# A nanobody against an ArnR1-like winged helix-turn-helix protein

The target is an ArnR1-like winged helix-turn-helix domain-containing protein from a Candidatus Bathyarchaeota archaeon.

Target sequence: MAFERKFQLVKAVLLKLEKKPMRWTPLLKAMIQECGSPPRLYYTLKFLEKNGFAEKILIKDKPHWNITPKGRELLKALLFDAKN

Starting nanobody: QVQLQESGGGLVQAGGSLRLSCAASGRTVSDLLIGWFRQAPGKEREFVAAIVWSLGLTNYADSVKGRFTISRDNAKNTVYLQMNSLKPEDTAVYYCAAINIYSGSTYFDYWGQGTQVTVSS

Here is the predicted structure of the unmutated complex.
């Protein structure tokens, strides 16, 4: 499981969550091409949660994944300009 | 706040291997995103590989994928670039560089001095 995809996968997930909190199914649909499987997306989200970059919140009693302030800082760093 | 020093460069025959080291010092080494870059004569500096220290997340340029591996050793505060199956086109000065993830910067603020890698045919 080459992490070249994991770095890009974390970046892509955080970019989706930066826009709005998302329930599992819409997030999976948005990410399936990049993650390749539901377990890979779930494991990535749990990894982010464990490290404080994402969290679960309730909106109208439904769980949503949400980026944390710490996650926004990580995302900013992952968007580095390779030429500079 | 952060100082980087590369080592391990040298002359190697095509098909050979080298391991570069980037020793990092400073108070918050675990907050770093470390990147390796290279610059060949007459060419622009290019990205090679990166690692998010605390998370172990890695990324590689397509030209080195499958041949190079970036890793870290927490006890030694050192990032390694293992370079296998080297080709003459890998000849360059290699730099390690860092971003502190929590500084707000999107640019590599810390750079080493560079180490020369020369791959002969």
């Amino acid at each position: 499981m080459a992490f070249e995809r994991k770095f890009q996968l974390v970046k892509a997930v955080l970019l989706k969550l930066e826009k709005k909190p998302m329930r599992w199914t819409p997030l999976l649909k948005a990410m399936i091409q990049e993650c390749g499987s539901p377990p890979r997306l779930y494991y990535t989200l749990k990894f982010l949660e464990k490290n404080g970059f994402a969290e679960k919140i309730l909106i109208k009693d439904k769980p949503h994944w949400n980026i944390t302030p710490k996650g926004r800082e990580l995302l900013k760093a992952l968007l580095f300009d390779a030429k500079n | 706040q952060v100082q980087l020093q590369e080592s391990g460069g040298g002359l190697v025959q095509a098909g050979g291997s080298l391991r570069l080291s980037c020793a990092a010092s400073g108070r918050t080494v675990s907050d770093l995103l470390i990147g390796w870059f290279r610059q060949a004569p007459g060419k622009e500096r290019e990205f090679v590989a990166a690692i998010v220290w605390s998370l172990g997340l890695t990324n590689y340029a397509d030209s080195v994928k499958g041949r190079f591996t970036i890793s870290r050793d927490n006890a030694k505060n050192t990032v390694y670039l293992q370079m296998n199956s080297l080709k003459p086109e890998d000849t360059a000065v290699y730099y390690c560089a860092a971003i502190n993830i929590y500084s707000g910067s999107t640019y590599f603020d810390y750079w080493g001095q560079g180490t020369q890698v020369t791959v002969s045919s």

The site spans the target's first helix (Phe3 to Val10), the region from Phe47 to Phe53, and the last helix and tail (Glu73 to Asn84). Numbering is sequential along each chain, with no antibody scheme. All structures and outcomes here come from prediction, and none is measured. Each design mutates the parent, the best nanobody so far.

## The CDR2 and CDR3 loops

Design 1. Leu57 packs against the target's Lys6, Phe7, Val10 and Phe47, and Phe108 against its Phe80. What do Leu57Phe and Phe108Met do?

Result: Predicted binding is much weaker, with no reliable pose from which to read contacts. A rigid ring may fit the leucine's niche poorly.

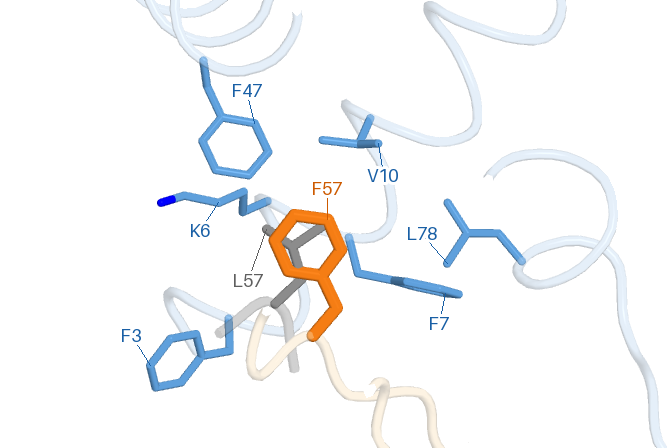
Leu57Phe beside the target's Lys6, Phe7, Val10 and Phe47, with the old side chain gray, the new one orange and target residues blue. The close-ups each come from a single predicted structure, whose polar contacts are dashed; the discussion ignores those that don't recur across predictions.

Design 2. Val29 has no steady contact, Ile101 meets the target's Leu74 and Ala77, and Gly104 grazes its Glu73 and Lys76. How do Val29Ile, Ile101Leu and Gly104Ser fare?

Result: Together they are predicted to be very harmful, leaving the nanobody's placement uncertain. Even conservative swaps may disturb a loop's shape.

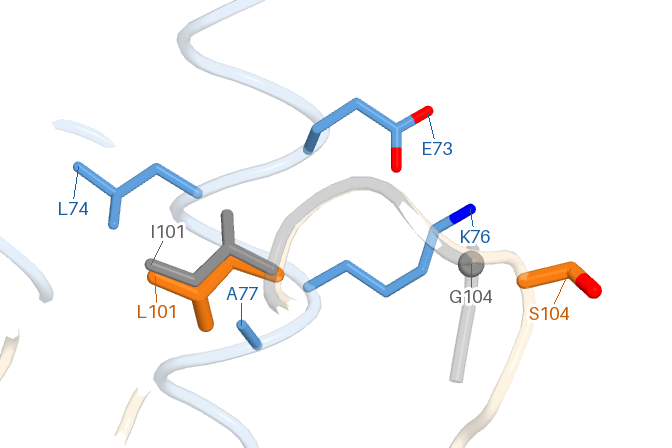
Ile101Leu and Gly104Ser overlaid on the parent's pose, near target residues Glu73, Leu74, Lys76 and Ala77.

Design 3. Next to Leu57, Thr58 brushes the target's Phe3, Glu4 and Phe7, while Tyr107 rests on its Asn84. What follows from Leu57Glu, Thr58His and Tyr107Met?

Result: The set is predicted to be strongly deleterious, and no dependable complex emerges. Burying glutamate among hydrophobic residues is a plausible cost.

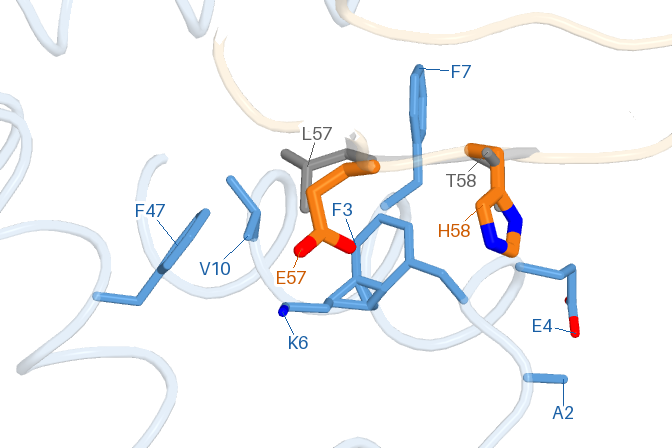
Leu57Glu and Thr58His overlaid on the parent's pose, near target residues Phe3, Glu4, Phe7 and Val10.

Design 4. Val52 lightly touches the target's Phe7, Leu74 and Leu78. What happens with Val52Gly and Gly104Asn?

Result: Predicted binding is far weaker and the pose is unresolved. Removing valine may leave a cavity, while replacing glycine may strain CDR3.

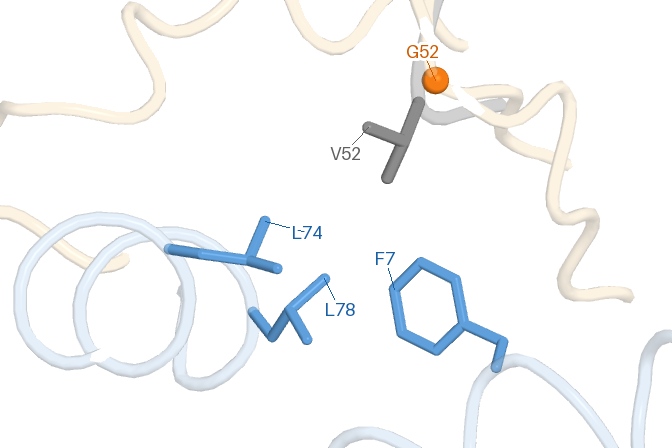
Val52Gly overlaid on the parent's pose, near target residues Phe7, Leu74 and Leu78.

## The Phe80 loop and the first helix

Design 5. Ile99 lies against the target's Phe80, and Thr28 has no steady partner. What do Thr28Asn, Ile99His and Gly104Ser bring?

Result: They are predicted to be very harmful, with no trustworthy pose. Polar histidine may cover Phe80 less well than isoleucine.

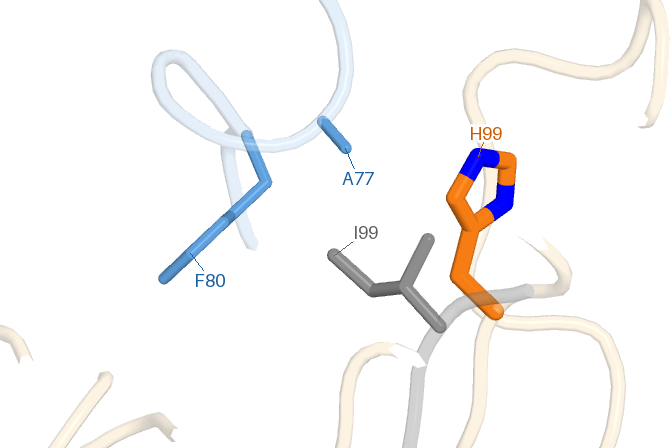
Ile99His near target residues Ala77 and Phe80.

Design 6. Leu57 and Thr58 both face the target's Phe7. How does Leu57Phe fare with Thr58Tyr?

Result: Again predicted binding is much weaker and docking is uncertain. Adjacent rings may crowd the target's first helix.

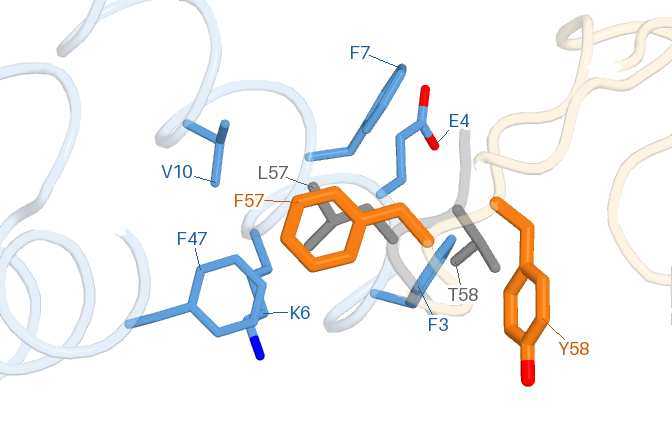
Leu57Phe and Thr58Tyr near target residues Phe3, Phe7, Val10 and Phe47.

Design 7. Leu33 contacts the target's Ala77 and Phe80, and Asn59 packs against its Phe7 and hydrogen-bonds to its Gln8. What about Leu33Val, Asn59Ile and Ile99Ala?

Result: This trio is predicted to be strongly deleterious, without a settled pose. Isoleucine cannot make that hydrogen bond, and shorter side chains probably leave Phe80 less covered.

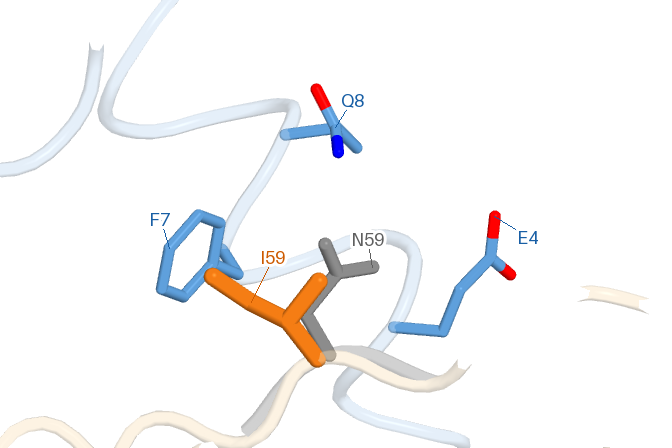
Asn59Ile overlaid on the parent's pose, near target residues Glu4, Phe7 and Gln8.

Design 8. Ile99, Ile101 and Gly104 line the target's last helix and tail. What do Ile99Arg, Ile101Leu and Gly104Ser do?

Result: Predicted binding is weaker, and the model cannot place the nanobody reliably. Arginine's charge may suit this hydrophobic surface poorly.

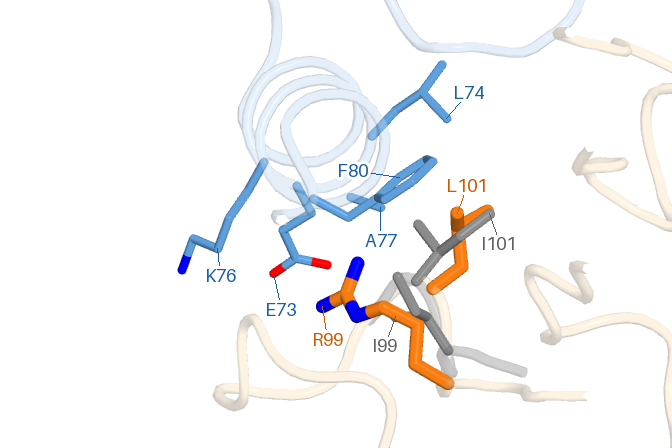
Ile101Leu and Ile99Arg near target residues Leu74, Ala77 and Phe80.

Design 9. Ile99 and Tyr107 meet the target's tail at Phe80 and Asn84. What comes of Ile99Ser, Gly104Ile and Tyr107Arg?

Result: The combination is predicted to be very harmful, its pose unclear. Lost packing at 99 or added bulk at 104 could be responsible.

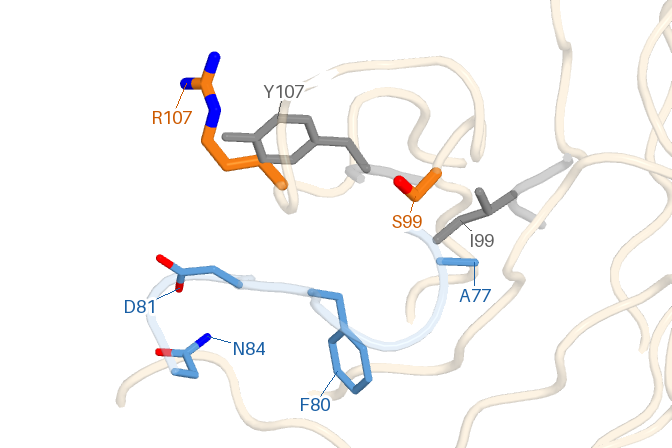
Tyr107Arg and Ile99Ser near target residues Phe80, Asp81 and Asn84.

Design 10. Thr58 sits near the target's Glu4, and Phe108 on its Phe80. How do Thr58Asp and Phe108Ile fare?

Result: The pair is predicted to be deleterious and gives no reliable complex. Aspartate may repel Glu4, and isoleucine gives up a ring-to-ring contact.

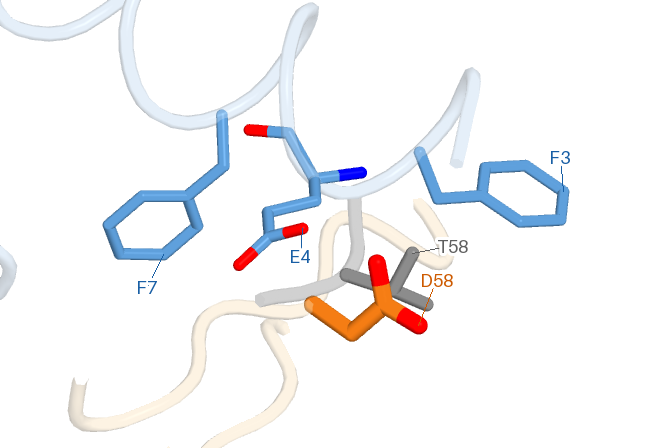
Thr58Asp near target residues Phe3, Glu4 and Phe7.

## The leucines of CDR1 and CDR2

Design 11. Leu33, Leu57 and Ile101 touch the target around Phe80, Phe7 and Leu74, respectively. What follows from Leu33Ser, Leu57Phe and Ile101Leu?

Result: Predicted binding is far weaker, with docking unresolved. Altering these hydrophobic contacts together may spoil the fit across the site.

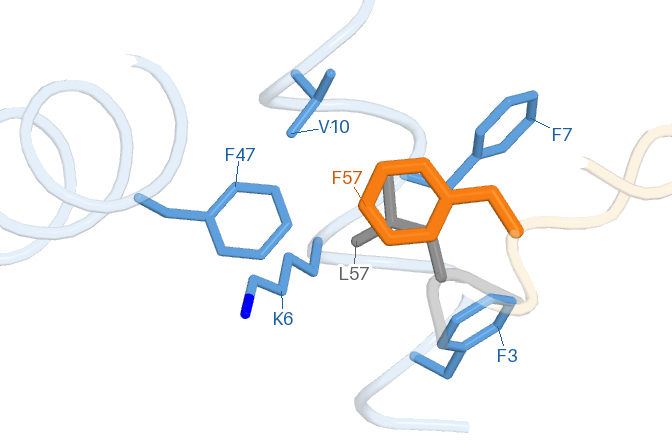
Leu57Phe near target residues Lys6, Phe7, Val10 and Phe47.

Design 12. Leu55 nestles among the target's Phe47, Asn51, Phe53 and Leu74. What happens with Leu33Ala, Leu55Tyr and Asn59Arg?

Result: They are predicted to be strongly deleterious, and no firm pose appears. Tyrosine may overfill that pocket, though the accompanying mutations also alter contact residues.

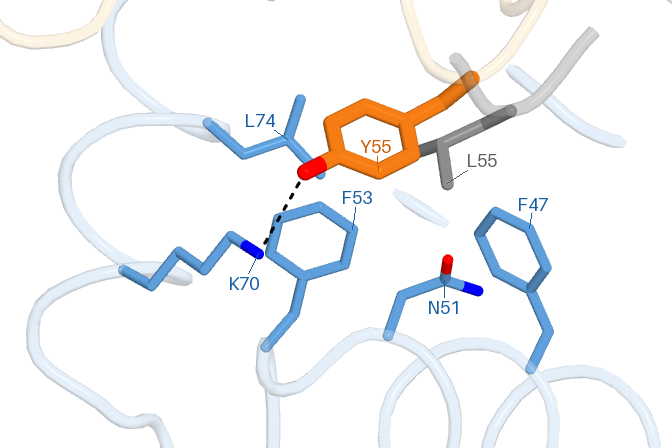
Leu55Tyr near target residues Phe47, Asn51, Phe53 and Leu74.

## The edges of the interface

Design 13. Thr58 skims the target's Phe3, Ser103 has no steady contact, and Tyr107 lies on the target's Asn84. What do Thr58Met, Ser103Gly and Tyr107Arg do?

Result: Predicted binding is stronger, and this becomes the parent, with all three mutations carried forward. Met58 packs against Phe3, Arg107 keeps the Asn84 contact, and Gly103 still has no steady partner. Flexible, hydrophobic methionine may suit Phe3 better than histidine, tyrosine or aspartate, though its effect is not isolated. Tyr107Arg also appears in design 9, so it guarantees no gain.

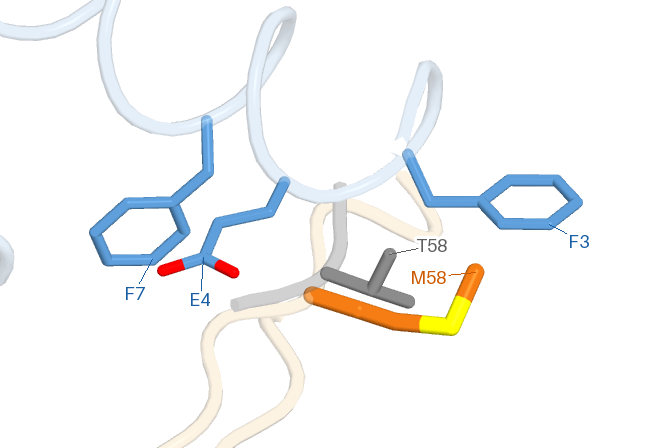
Thr58Met near target residues Phe3, Glu4 and Phe7.

Design 14. Asn100 has no steady contact, while Tyr102 packs against the target's Lys70 and Glu73. What about Asn100Arg and Tyr102Glu?

Result: The pair is predicted to be beneficial, and both mutations join the parent. Arg100 makes no steady contact and Glu102 only grazes Glu73, so their own contacts do not explain the gain.

Nearby, the binder's Ile99 gains the target's Ala77, Ile101 trades Ala77 for Glu73, and the Gly103 backbone hydrogen-bonds to Glu73, while Arg107 leaves Asn84. CDR3 may be settling more favorably along the helix.

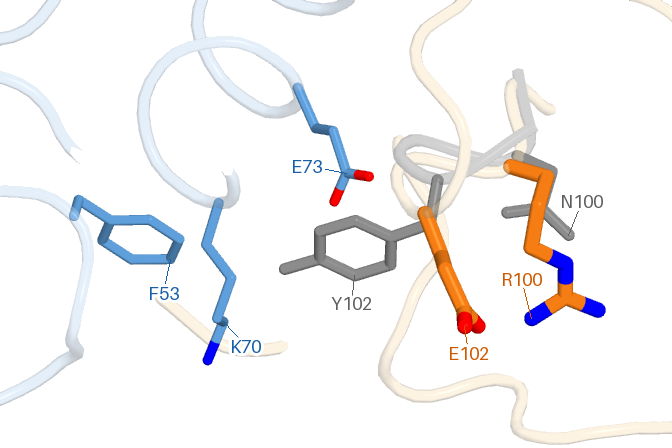
Tyr102Glu and Asn100Arg near target residues Phe53, Lys70 and Glu73.

## Asn59 and the Phe7 patch

Design 15. Leu57 now contacts the target's Lys6, Phe7 and Val10, and Asn59 still bonds to its Gln8. How do Leu57Tyr, Asn59Trp and Gly104Asn fare?

Result: Against the updated parent, predicted binding is much weaker and the pose unreliable. Large rings may crowd Phe7 and disrupt the Gln8 bond.

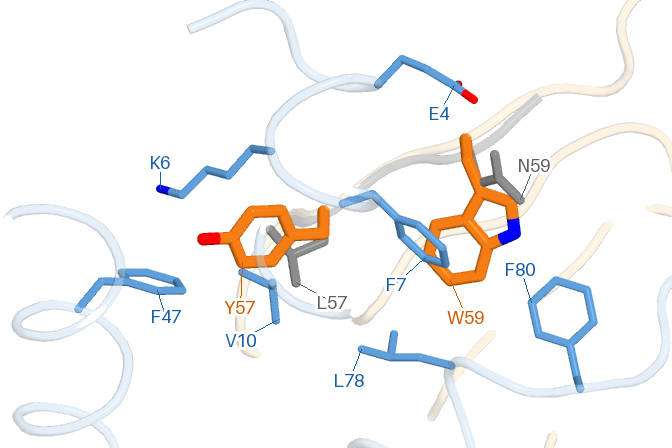
Leu57Tyr and Asn59Trp overlaid on the parent's pose, near target residues Lys6, Phe7 and Val10.

Design 16. Asn59 touches the target's Phe7 and Gln8, and Ile99 its Ala77 and Phe80. What do Asn59Glu and Ile99Thr bring?

Result: They are predicted to be very harmful, leaving the placement in doubt. Glutamate brings like charge near the target's Glu4, and threonine offers Phe80 less hydrophobic surface.

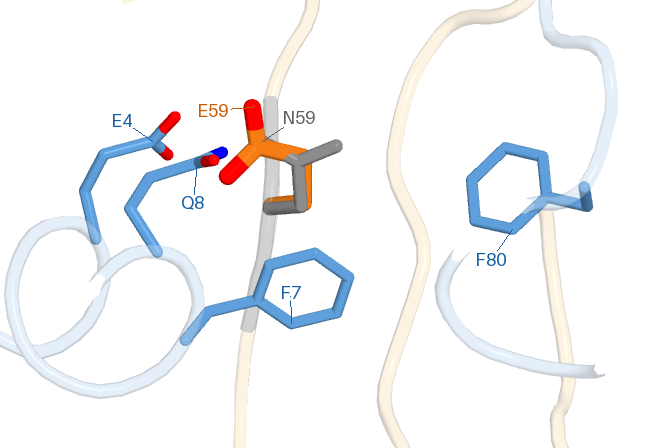
Asn59Glu overlaid on the parent's pose, near target residues Glu4, Phe7 and Gln8.

## What the target wants

Design 14 is the best overall, carrying Thr58Met, Asn100Arg, Tyr102Glu, Ser103Gly and Tyr107Arg. Its interface is modelled confidently, and predicted binding is much stronger than at the start.

Final nanobody: QVQLQESGGGLVQAGGSLRLSCAASGRTVSDLLIGWFRQAPGKEREFVAAIVWSLGLMNYADSVKGRFTISRDNAKNTVYLQMNSLKPEDTAVYYCAAIRIEGGSTRFDYWGQGTQVTVSS

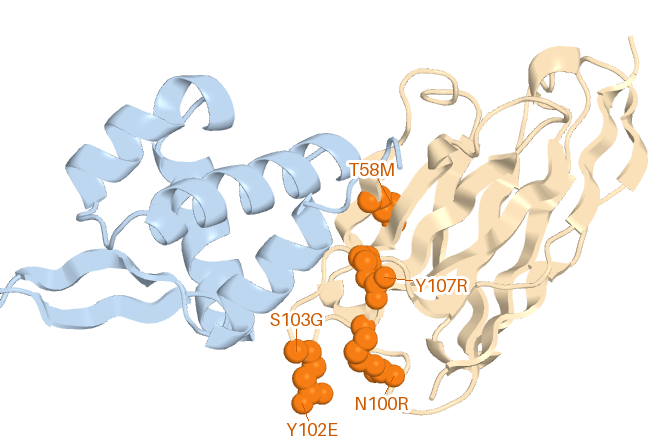
The final complex, with the target pale blue, the binder pale orange and side chains that differ from the start as orange spheres.

The predictions favor hydrophobic cover for the target's Phe80, supplied by the binder's Leu33, Phe47, Ala50, Ile99 and Phe108. They favor aliphatic side chains elsewhere: Leu55 between the target's Phe47 and Leu74, Leu57 on Phe7 and Val10, Met58 on Phe3, and Ile101 on Leu74.

Polar contacts complete the interface. The binder's Asn59 hydrogen-bonds to the target's Gln8, and Lys65 forms a salt bridge with Glu4. In CDR3, the backbones of Gly103 and Ser105 bond to the target's Glu73 and Ala77, while Thr106 rests on Lys76. Binder positions 100, 102 and 107 accept charge.

Because every design combines mutations, the cautions are inferences. The predictions argue against rings at binder positions 55 and 57, charge at 57, smaller or polar side chains at 33 and 99, and replacing Asn59, Gly104 or Phe108.